# Reading the interface between a nanobody and CutA

The target is CutA, a divalent-cation tolerance protein, here from Planctomycetota. The site spans a helical surface, a neighbouring loop and part of a β-sheet.

Target sequence: MTQPTDVLVCLTTVADQQQARAIAQALLERRVAACVQIDAPIESHYCWEGRVCCEPEYRLVIKTAAGQQGRLKQTLRELHPYDVPQIVILQSVDIDPDYASWVNDQTS

Starting nanobody sequence: QVQLVETGGGLVQPGGSLRLSCTASGFLFSDYSMNWVRQAPGKGLEWLSRISKGGLFIKYADSVKGRFTISRDNAKNTLYLQMNSLQPDDTAVYFCARLIMIPSGQVSEADSWGQGTQVTVSS

This is the structural model for those sequences.
């Protein structure tokens, strides 16, 4: 039976690079993530109070084991500077088996 | 029925210190960032400080940075403001408030306020 991989990718954003770094460090220390990538600044385009806005943000791309989904979500909500944060979790459809093993080892 | 109750205000001499407390009920306190704001006589509201849900991120207005310290105890549903080096310009009613920060860091108007506690700095 071909399984979906045991690795999840979680996306979230913050307004400040130092906040992104602090969240990344906390997730790794608590072993709820194996790797956190912080993108170069992105532009978030959206409508707010009838206006089209464009604001800089930093995206975090978080890799973790599927068994850590609940702990990751709870930890992110607790740490996140936004009260209504973007937290989107994606399931991998395929993954290098050595990488999957490493991710599971870092979050056990 | 969100309820926020500030205590700890009073009369203090310039250079003195006070510690304000805000006790929260009616909502899951640990799920919200919290703020201190003040209103001096005849003035509008001034935002002072914000602390994130878990306490990891703290921000201060320039007017109080270095003198005021915000903190929270989620087990006691309590928000604190330690105010040092108080000056007459700090005379105001102090409120704790729940202001919602959404993606990109936009902050809504406060959706909940306490009754406020009076701080008077006078020689």
């Amino acid at each position: 039976m071909t399984q979906p991989t045991d690795v999840l990718v979680c996306l979230t954003t913050v307004a400040d690079q130092q906040q992104a770094r602090a969240i990344a460090q906390a997730l790794l220390e608590r072993r709820v993530a194996a790797c956190v990538q912080i993108d170069a600044p992105i532009e978030s385009h959206y409508c707010w109070e009838g206006r089209v806005c464009c604001e800089p943000e930093y995206r975090l791309v978080i890799k973790t084991a599927a068994g850590q989904q609940g702990r990751l979500k709870q930890t992110l909500r607790e740490l996140h500077p936004y009260d209504v944060p973007q937290i989107v979790i994606l399931q991998s459809v395929d993954i290098d088996p050595d990488y999957a093993s490493w991710v599971n080892d870092q979050t056990s | 029925q969100v309820q926020l109750v500030e205590t700890g205000g009073g009369l203090v001499q310039p250079g003195g210190s006070l510690r304000l407390s805000c006790t929260a009920s009616g909502f899951l306190f640990s799920d919200y960032s919290m703020n201190w704001v003040r209103q001096a006589p005849g003035k509008g509201l001034e935002w002072l400080s914000r602390i994130s849900k878990g306490g990891l991120f703290i921000k201060y207005a320039d007017s109080v940075k270095g003198r005021f310290t915000i903190s929270r105890d989620n087990a006691k549903n309590t928000l604190y403001l330690q105010m040092n080096s108080l000056q007459p310009d700090d005379t105001a009613v102090y409120f704790c408030a729940r202001l919602i920060m959404i993606p990109s860091g936009q902050v809504s108007e406060a959706d909940s306020w306490g009754q406020g506690t009076q701080v008077t700095v006078s020689s």

Residues are numbered sequentially along each chain, not by an antibody scheme. The nanobody's CDR2 lies against the target's helices, around Ala22 and Leu79. CDR1 and CDR3 meet the target loop carrying Tyr82, Asp83 and Val84, and CDR3 continues to the strands bearing Tyr46, Trp48 and Glu57.

Each step alters the nanobody and is compared with the running best. Every structure and every shift in binding described here is a computed prediction, and none has been measured.

## CDR2 and neighbouring CDR1

Does changing lysine 53 to arginine make this nanobody stickier to CutA? Yes, it is predicted to be stickier. The lysine, in CDR2, hydrogen-bonds to the backbone of target Arg77 and Tyr82. Arginine keeps those bonds, reaches the backbone of Asp83 and lies against Arg77 and Glu78. Its broad guanidinium group can serve several carbonyls at once, which probably outweighs the nearby positive charge of target Arg77. This becomes the running best.

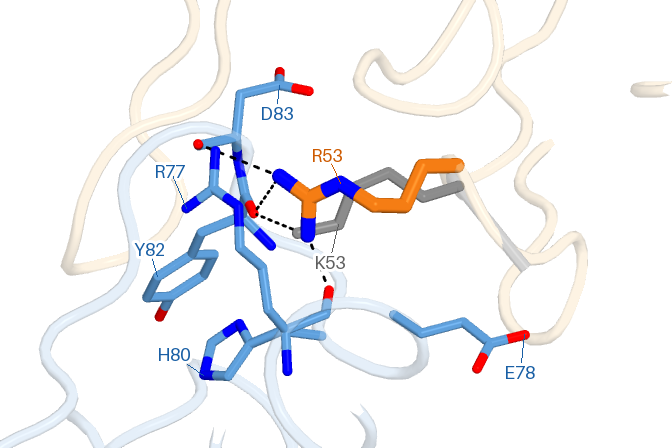
Lysine 53 (gray) to arginine (orange), with target Arg77, Glu78, Tyr82 and Asp83 in blue. Only one of the repeated predictions is pictured each time, with dashes for its possible hydrogen bonds; only those that persist from model to model count as bonds in the text.

Should we worry about changing phenylalanine 57 to leucine along with isoleucine 100 to histidine? Yes, binding is predicted to worsen greatly. The phenylalanine covers target Gln19, Ala22, Ile23 and Pro81, while the isoleucine, in CDR3, only grazes Asp83 and Val84. The variant cannot be placed reliably on the target, so we have no new contacts to read. Losing the ring is a plausible cause, but either change could be responsible.

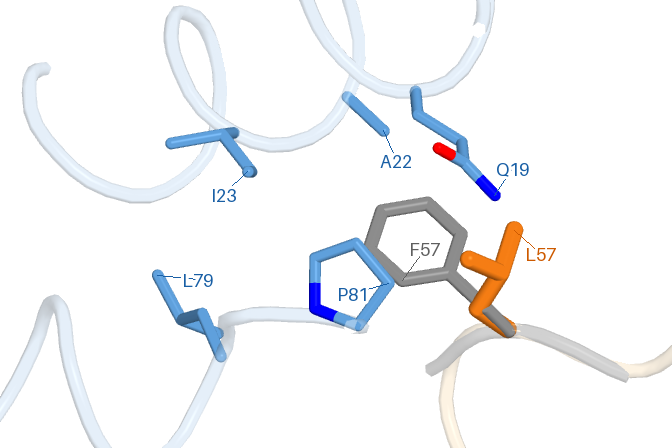
Phenylalanine 57 to leucine, laid onto the earlier design's pose beside target Gln19, Ala22, Ile23 and Pro81.

If we change leucine 56 to valine, do we lose affinity? Yes, predicted affinity falls. Both side chains rest on target Leu79, and binder Gln106 even gains a hydrogen bond to target Glu55. Valine is shorter and branches closer to the backbone, so it may cover this nonpolar surface less well.

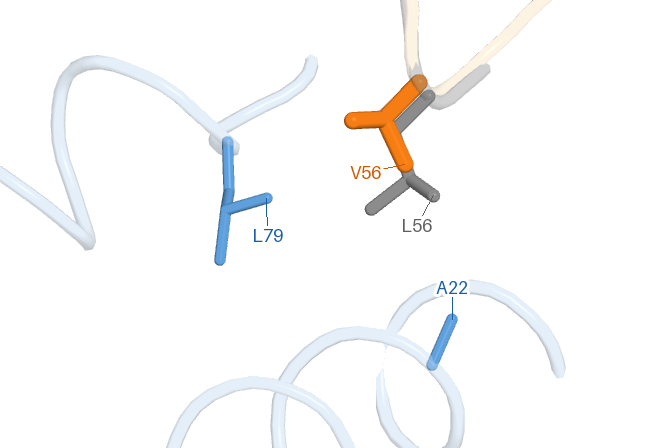
Leucine 56 to valine, beside target Ala22 and Leu79.

Does aspartate 31 to proline, in CDR1, give a stickier binder? No, it is modelled as less sticky. The aspartate only brushes target Arg77 and Asp83, and proline brushes Asp83, so the contacts explain little. Proline restricts the backbone and might disturb nearby binder Ser33, which hydrogen-bonds to target Asp83.

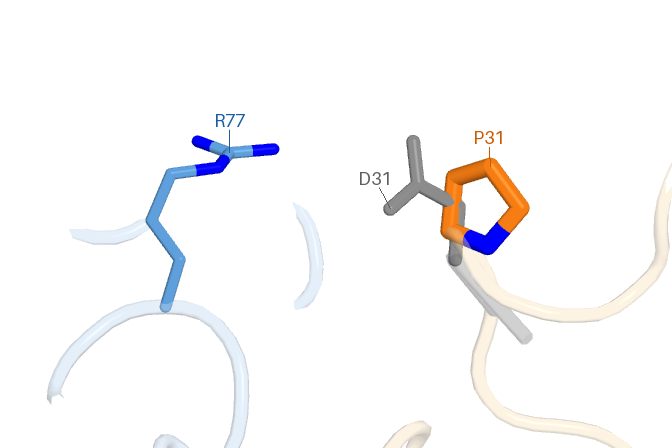
Aspartate 31 to proline, near target Arg77.

## The CDR3 tip and the helical patch

Is binding at risk if we change phenylalanine 57 to tryptophan and serine 104 to glycine? No, the pair seems to leave predicted binding alone. Tryptophan gives up target Ile23 but hydrogen-bonds to the backbone of Leu79. At the CDR3 tip, glycine loses the serine's bonds to target Tyr46 and Tyr82 and its packing against Tyr46, Glu55 and Glu57, keeping only a backbone bond to Glu57. Binder Gln106 picks up a bond to target Glu55. The changes may each be neutral or may cancel, and neither is kept at this step.

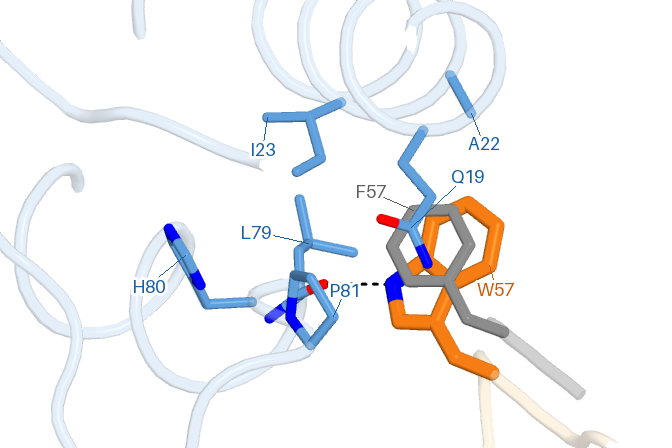
Phenylalanine 57 to tryptophan, among target Gln19, Ala22, Ile23, Leu79 and Pro81.

Do we lose affinity by changing serine 104 to lysine? Yes, computed affinity falls steeply. The serine fits against target Tyr46, Glu55 and Glu57, whereas the lysine variant has no dependable bound arrangement. Those glutamates might seem to invite a positive charge, but there may be too little room for so long a side chain.

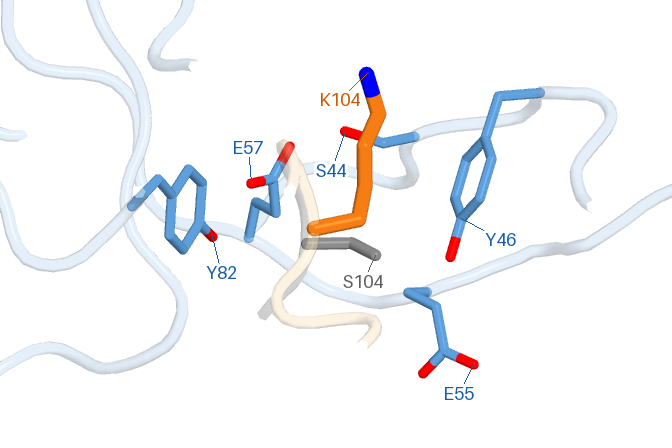
Serine 104 to lysine, beside target Tyr46, Glu55 and Glu57.

Do leucine 56 to phenylalanine and serine 104 to glycine together make the nanobody stickier? Yes, stickier in the prediction. Where leucine reaches only target Leu79, the ring also covers Ala22, Ile23 and Ala26, and binder Phe57 now touches Leu79 too. Glycine again keeps just its backbone bond to target Glu57, while binder Gln106 gains one to target Glu55. Burying more of the nonpolar helical surface is a likely explanation, although neither change is tested alone. Both enter the running best.

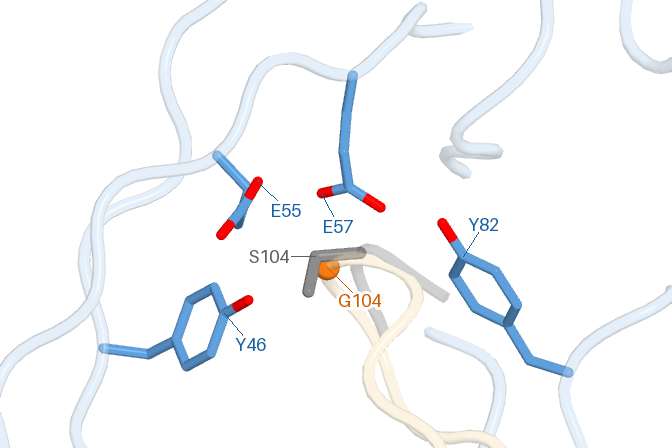
Serine 104 to glycine, with target Tyr46, Glu55, Glu57 and Tyr82.

## Around the target's central loop

Should changing methionine 101 to isoleucine concern us? No, binding is expected to stay about the same. Either residue in this CDR3 position lies against target Tyr82 and uses its backbone to hydrogen-bond with Asp83 and Val84. That reliance on the main chain may explain the tolerance, even though binder Pro103 loses contact with target Tyr82. Methionine stays.

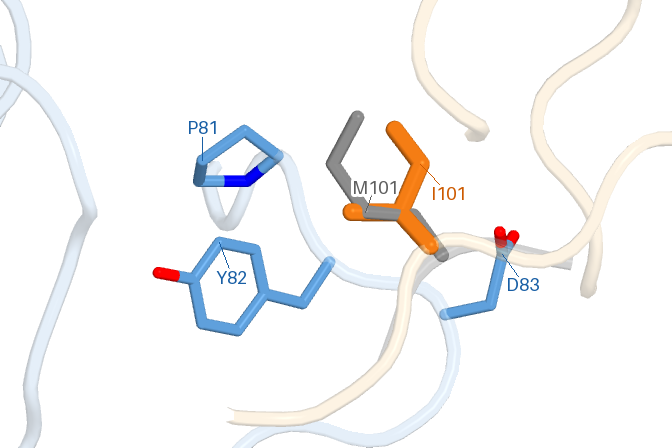
Methionine 101 to isoleucine, beside target Pro81, Tyr82 and Asp83.

If we change serine 52 to aspartate, does affinity suffer? Yes, it is predicted to fall. Both residues only skim target Leu79, His80 and Pro81, but their CDR2 neighbours are affected. Binder Gly54 loses its backbone bond to target Glu78, and binder Phe56 and Phe57 lose target Ala26 and Leu79, respectively. A charge with no partner may be nudging CDR2 away from the helices.

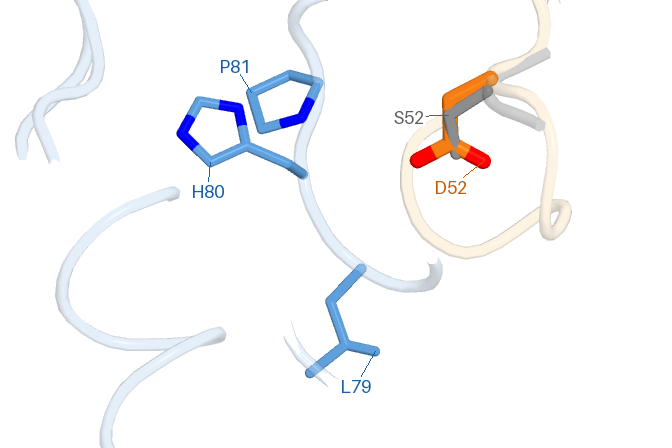
Serine 52 to aspartate, near target Leu79, His80 and Pro81.

Is the nanobody stickier after changing isoleucine 102 to tyrosine? Yes, it is computed to be stickier. Both side chains sit against target Trp48 and Val84, but an aromatic ring may offer the tryptophan a broader face. Binder Gln106 also trades its hydrogen bond with target Glu55 for one with Trp48. The gain comes despite binder Gly54 and Pro103 losing their respective contacts with target Glu78 and Tyr82. Tyrosine joins the running best.

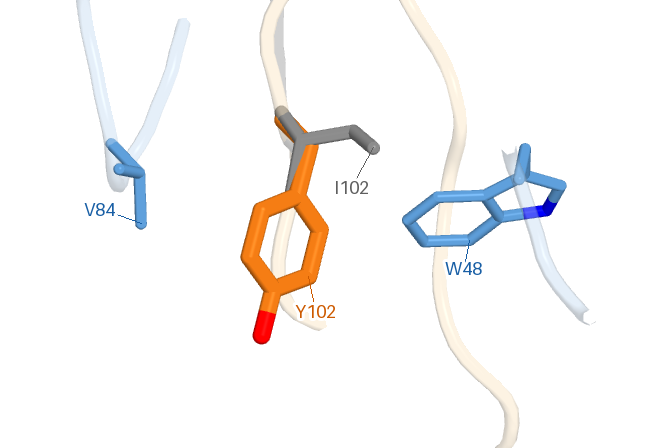
Isoleucine 102 to tyrosine, beside target Trp48 and Val84.

Need we worry about changing arginine 53 to asparagine? Yes, binding is predicted to worsen. Asparagine keeps the hydrogen bond to the backbone of target Arg77, but loses the one to Asp83 and the packing along Arg77 and Glu78. It appears too short to span helix and loop, and removing the like charge beside target Arg77 does not compensate.

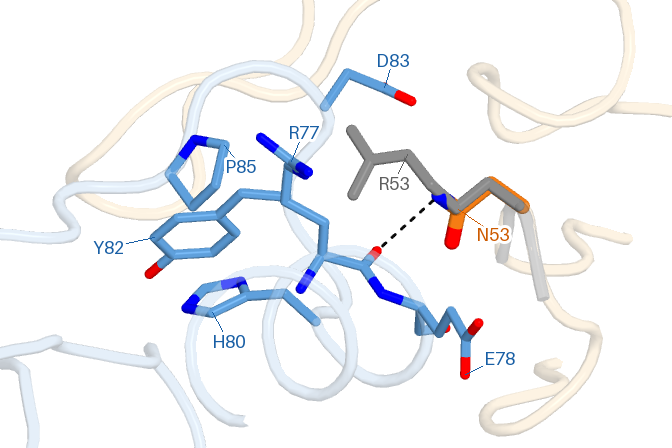
Arginine 53 to asparagine, with target Arg77, Glu78 and Asp83.

## Across helices, loop and strands

Do we give up affinity with phenylalanine 57 to glutamine and methionine 101 to tryptophan? Yes, modelled affinity drops sharply. Glutamine hydrogen-bonds to the backbone of target Leu79 and still touches Gln19 and Pro81, but no longer packs against Ala22, Ile23 or Leu79. Tryptophan preserves the methionine's contacts. Elsewhere, binder Arg50 gains a bond to target Pro81, and binder Arg53 leaves target Glu78. The lost nonpolar cover is the visible suspect, though the tryptophan's bulk may contribute.

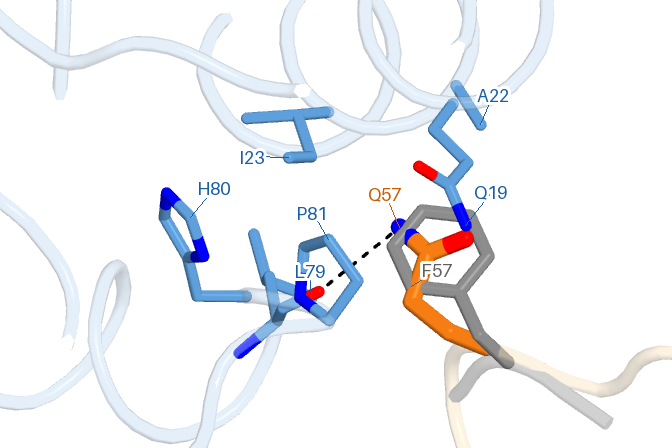
Phenylalanine 57 to glutamine, among target Gln19, Ala22, Ile23, Leu79 and Pro81.

Does glycine 104 to tyrosine make the binder stickier? No, it is predicted to be less sticky. The ring settles against target Ser44, Tyr46 and Glu57, but the backbone bond to Glu57 disappears, and binder Ile100 loses contact with target Asp83. Taken with the lysine result, this suggests that the CDR3 tip sits best with a small residue.

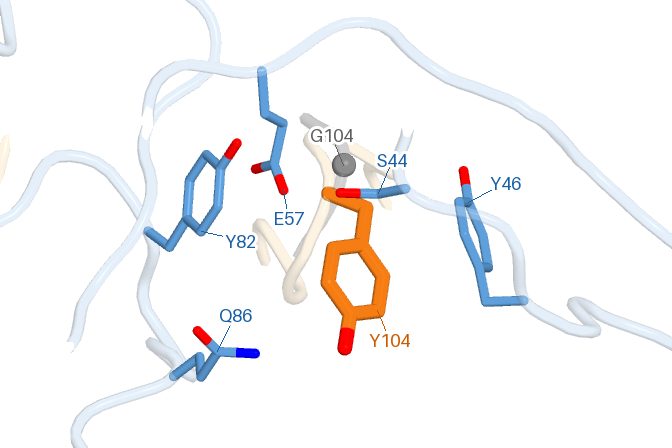
Glycine 104 to tyrosine, beside target Ser44, Tyr46 and Glu57.

Should we be wary of arginine 53 to tryptophan combined with serine 108 to isoleucine? Yes, binding is expected to be far worse. Tryptophan retains the contacts with target Arg77 and Glu78 but drops the bond to Asp83. Isoleucine, in CDR3, packs against target Trp48, which the serine hardly reaches. Other CDR3 contacts shift around target Tyr82, and binder Ile100 and Pro103 lose target Asp83 and Val84, respectively. The hold on the loop may be disturbed, but we cannot assign that to one change.

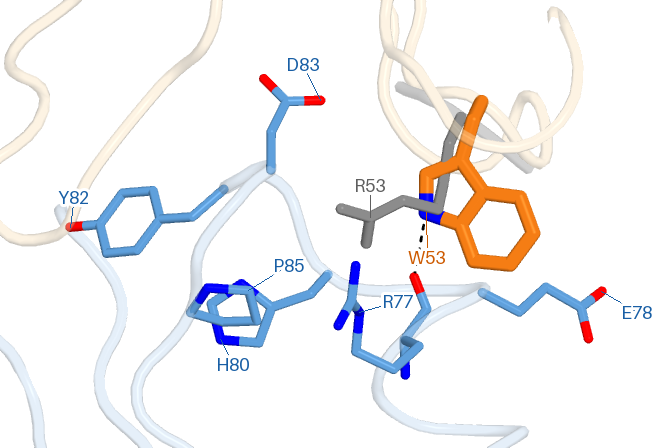
Arginine 53 to tryptophan, with target Arg77, Glu78 and Asp83.

If we change phenylalanine 56 to tyrosine and isoleucine 100 to glutamine, is affinity lost? Yes, it falls in the prediction. Tyrosine hydrogen-bonds to the backbone of target Ala22 but stops covering Ile23 and Ala26. Glutamine touches target Asp83 as isoleucine does, while binder Pro103 loses target Val84. A hydroxyl may suit the greasy patch poorly, although the glutamine could share the blame.

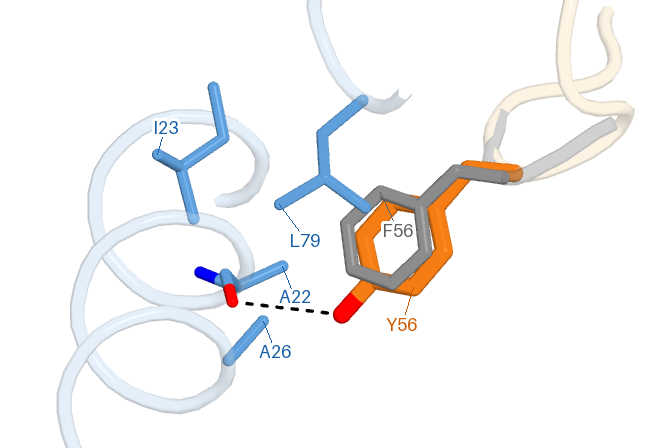
Phenylalanine 56 to tyrosine, beside target Ala22, Ile23, Ala26 and Leu79.

## Beside the target's Asp83

Do leucine 99 to valine and methionine 101 to valine make a stickier pair? No, the variant is modelled as less sticky. Binder position 99 has only glancing contact with target Asp83 either way, and valine 101 keeps the methionine's contacts. Binder Arg53 exchanges its bond to target Arg77 and its packing against Glu78 for a salt bridge with Asp83. Binder Gly54 regains target Glu78, while binder Ile100 loses target Asp83. These mixed shifts offer no clear explanation.

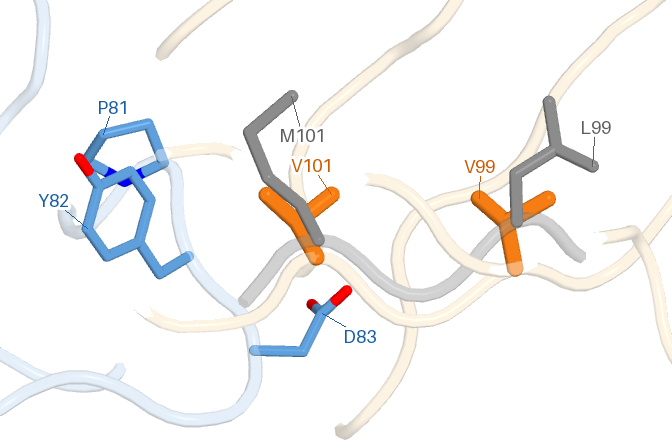
Methionine 101 to valine and leucine 99 to valine, near target Pro81, Tyr82 and Asp83.

Is serine 33 to histidine a cause for worry? Yes, predicted binding worsens greatly. This CDR1 serine hydrogen-bonds to target Asp83 through both hydroxyl and backbone. Histidine loses those bonds, instead pressing against Pro81 and Asp83 and bonding to the backbone of His80. Binder Arg53 also loses its bond to target Asp83, and binder Phe56 leaves target Ile23. The ring probably crowds a spot suited to a small hydrogen-bond donor.

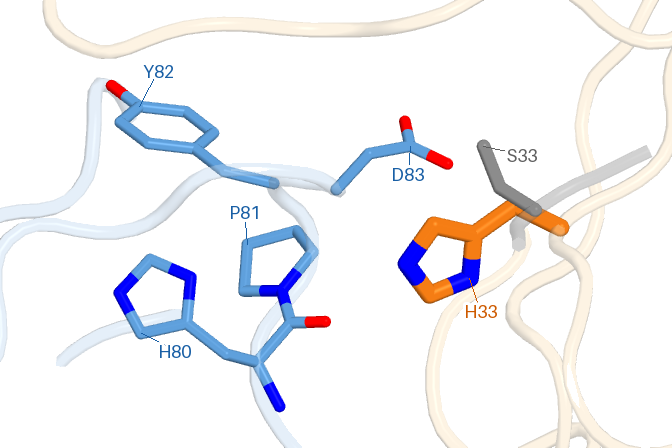
Serine 33 to histidine, beside target His80, Pro81, Tyr82 and Asp83.

If we change methionine 101 to valine by itself, do we lose affinity? No, predicted affinity is kept. The packing against target Tyr82 and the backbone bonds to Asp83 and Val84 all persist. This points to leucine 99 to valine, alone or in combination, as the source of the earlier pair's setback, perhaps because leucine supports the base of CDR3. The running best keeps its methionine.

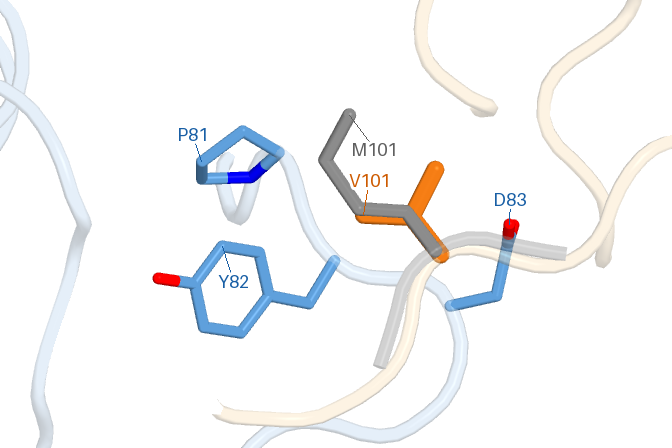
Methionine 101 to valine, beside target Pro81, Tyr82 and Asp83.

## The whole interface

The best design of the series carries lysine 53 to arginine, leucine 56 to phenylalanine, isoleucine 102 to tyrosine and serine 104 to glycine. It is predicted to bind far better than the start, with a confidently modelled interface.

Its sequence: QVQLVETGGGLVQPGGSLRLSCTASGFLFSDYSMNWVRQAPGKGLEWLSRISRGGFFIKYADSVKGRFTISRDNAKNTLYLQMNSLQPDDTAVYFCARLIMYPGGQVSEADSWGQGTQVTVSS

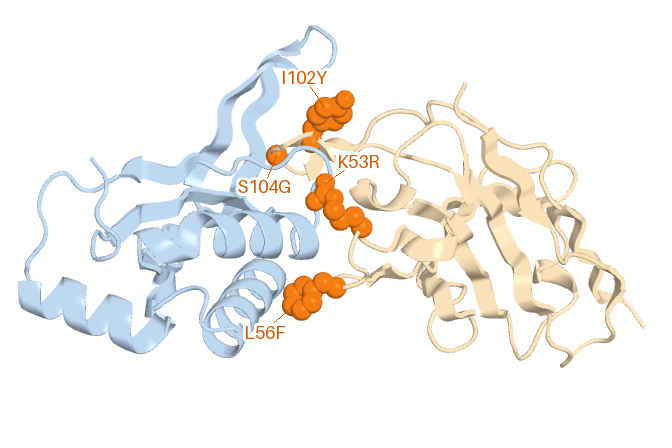
The final complex, with CutA pale blue, the nanobody pale orange and the side chains that differ from the start as orange spheres.

So what does CutA want from a binder? At its central loop, the predictions favor hydrogen bonds converging on target Asp83, from a small serine at binder position 33, a long arginine at 53 and the backbone of 101. The side chain at 101 can be methionine, isoleucine or valine.

On the helices, they favor phenylalanines at binder positions 56 and 57, though most of that evidence comes from paired changes. Toward the strands, they favor tyrosine at 102 against target Trp48 and a small residue, glycine or serine, at 104, with binder Gln106 bonding to target Tyr46 and Trp48.

They argue against bulk at binder positions 33 and 104, shorter side chains at 53 and 56, and probably polar replacements for either phenylalanine. They also favor leaving binder Asp31, Ser52 and Leu99 in place, since residues that scarcely meet the target may still position the ones that do.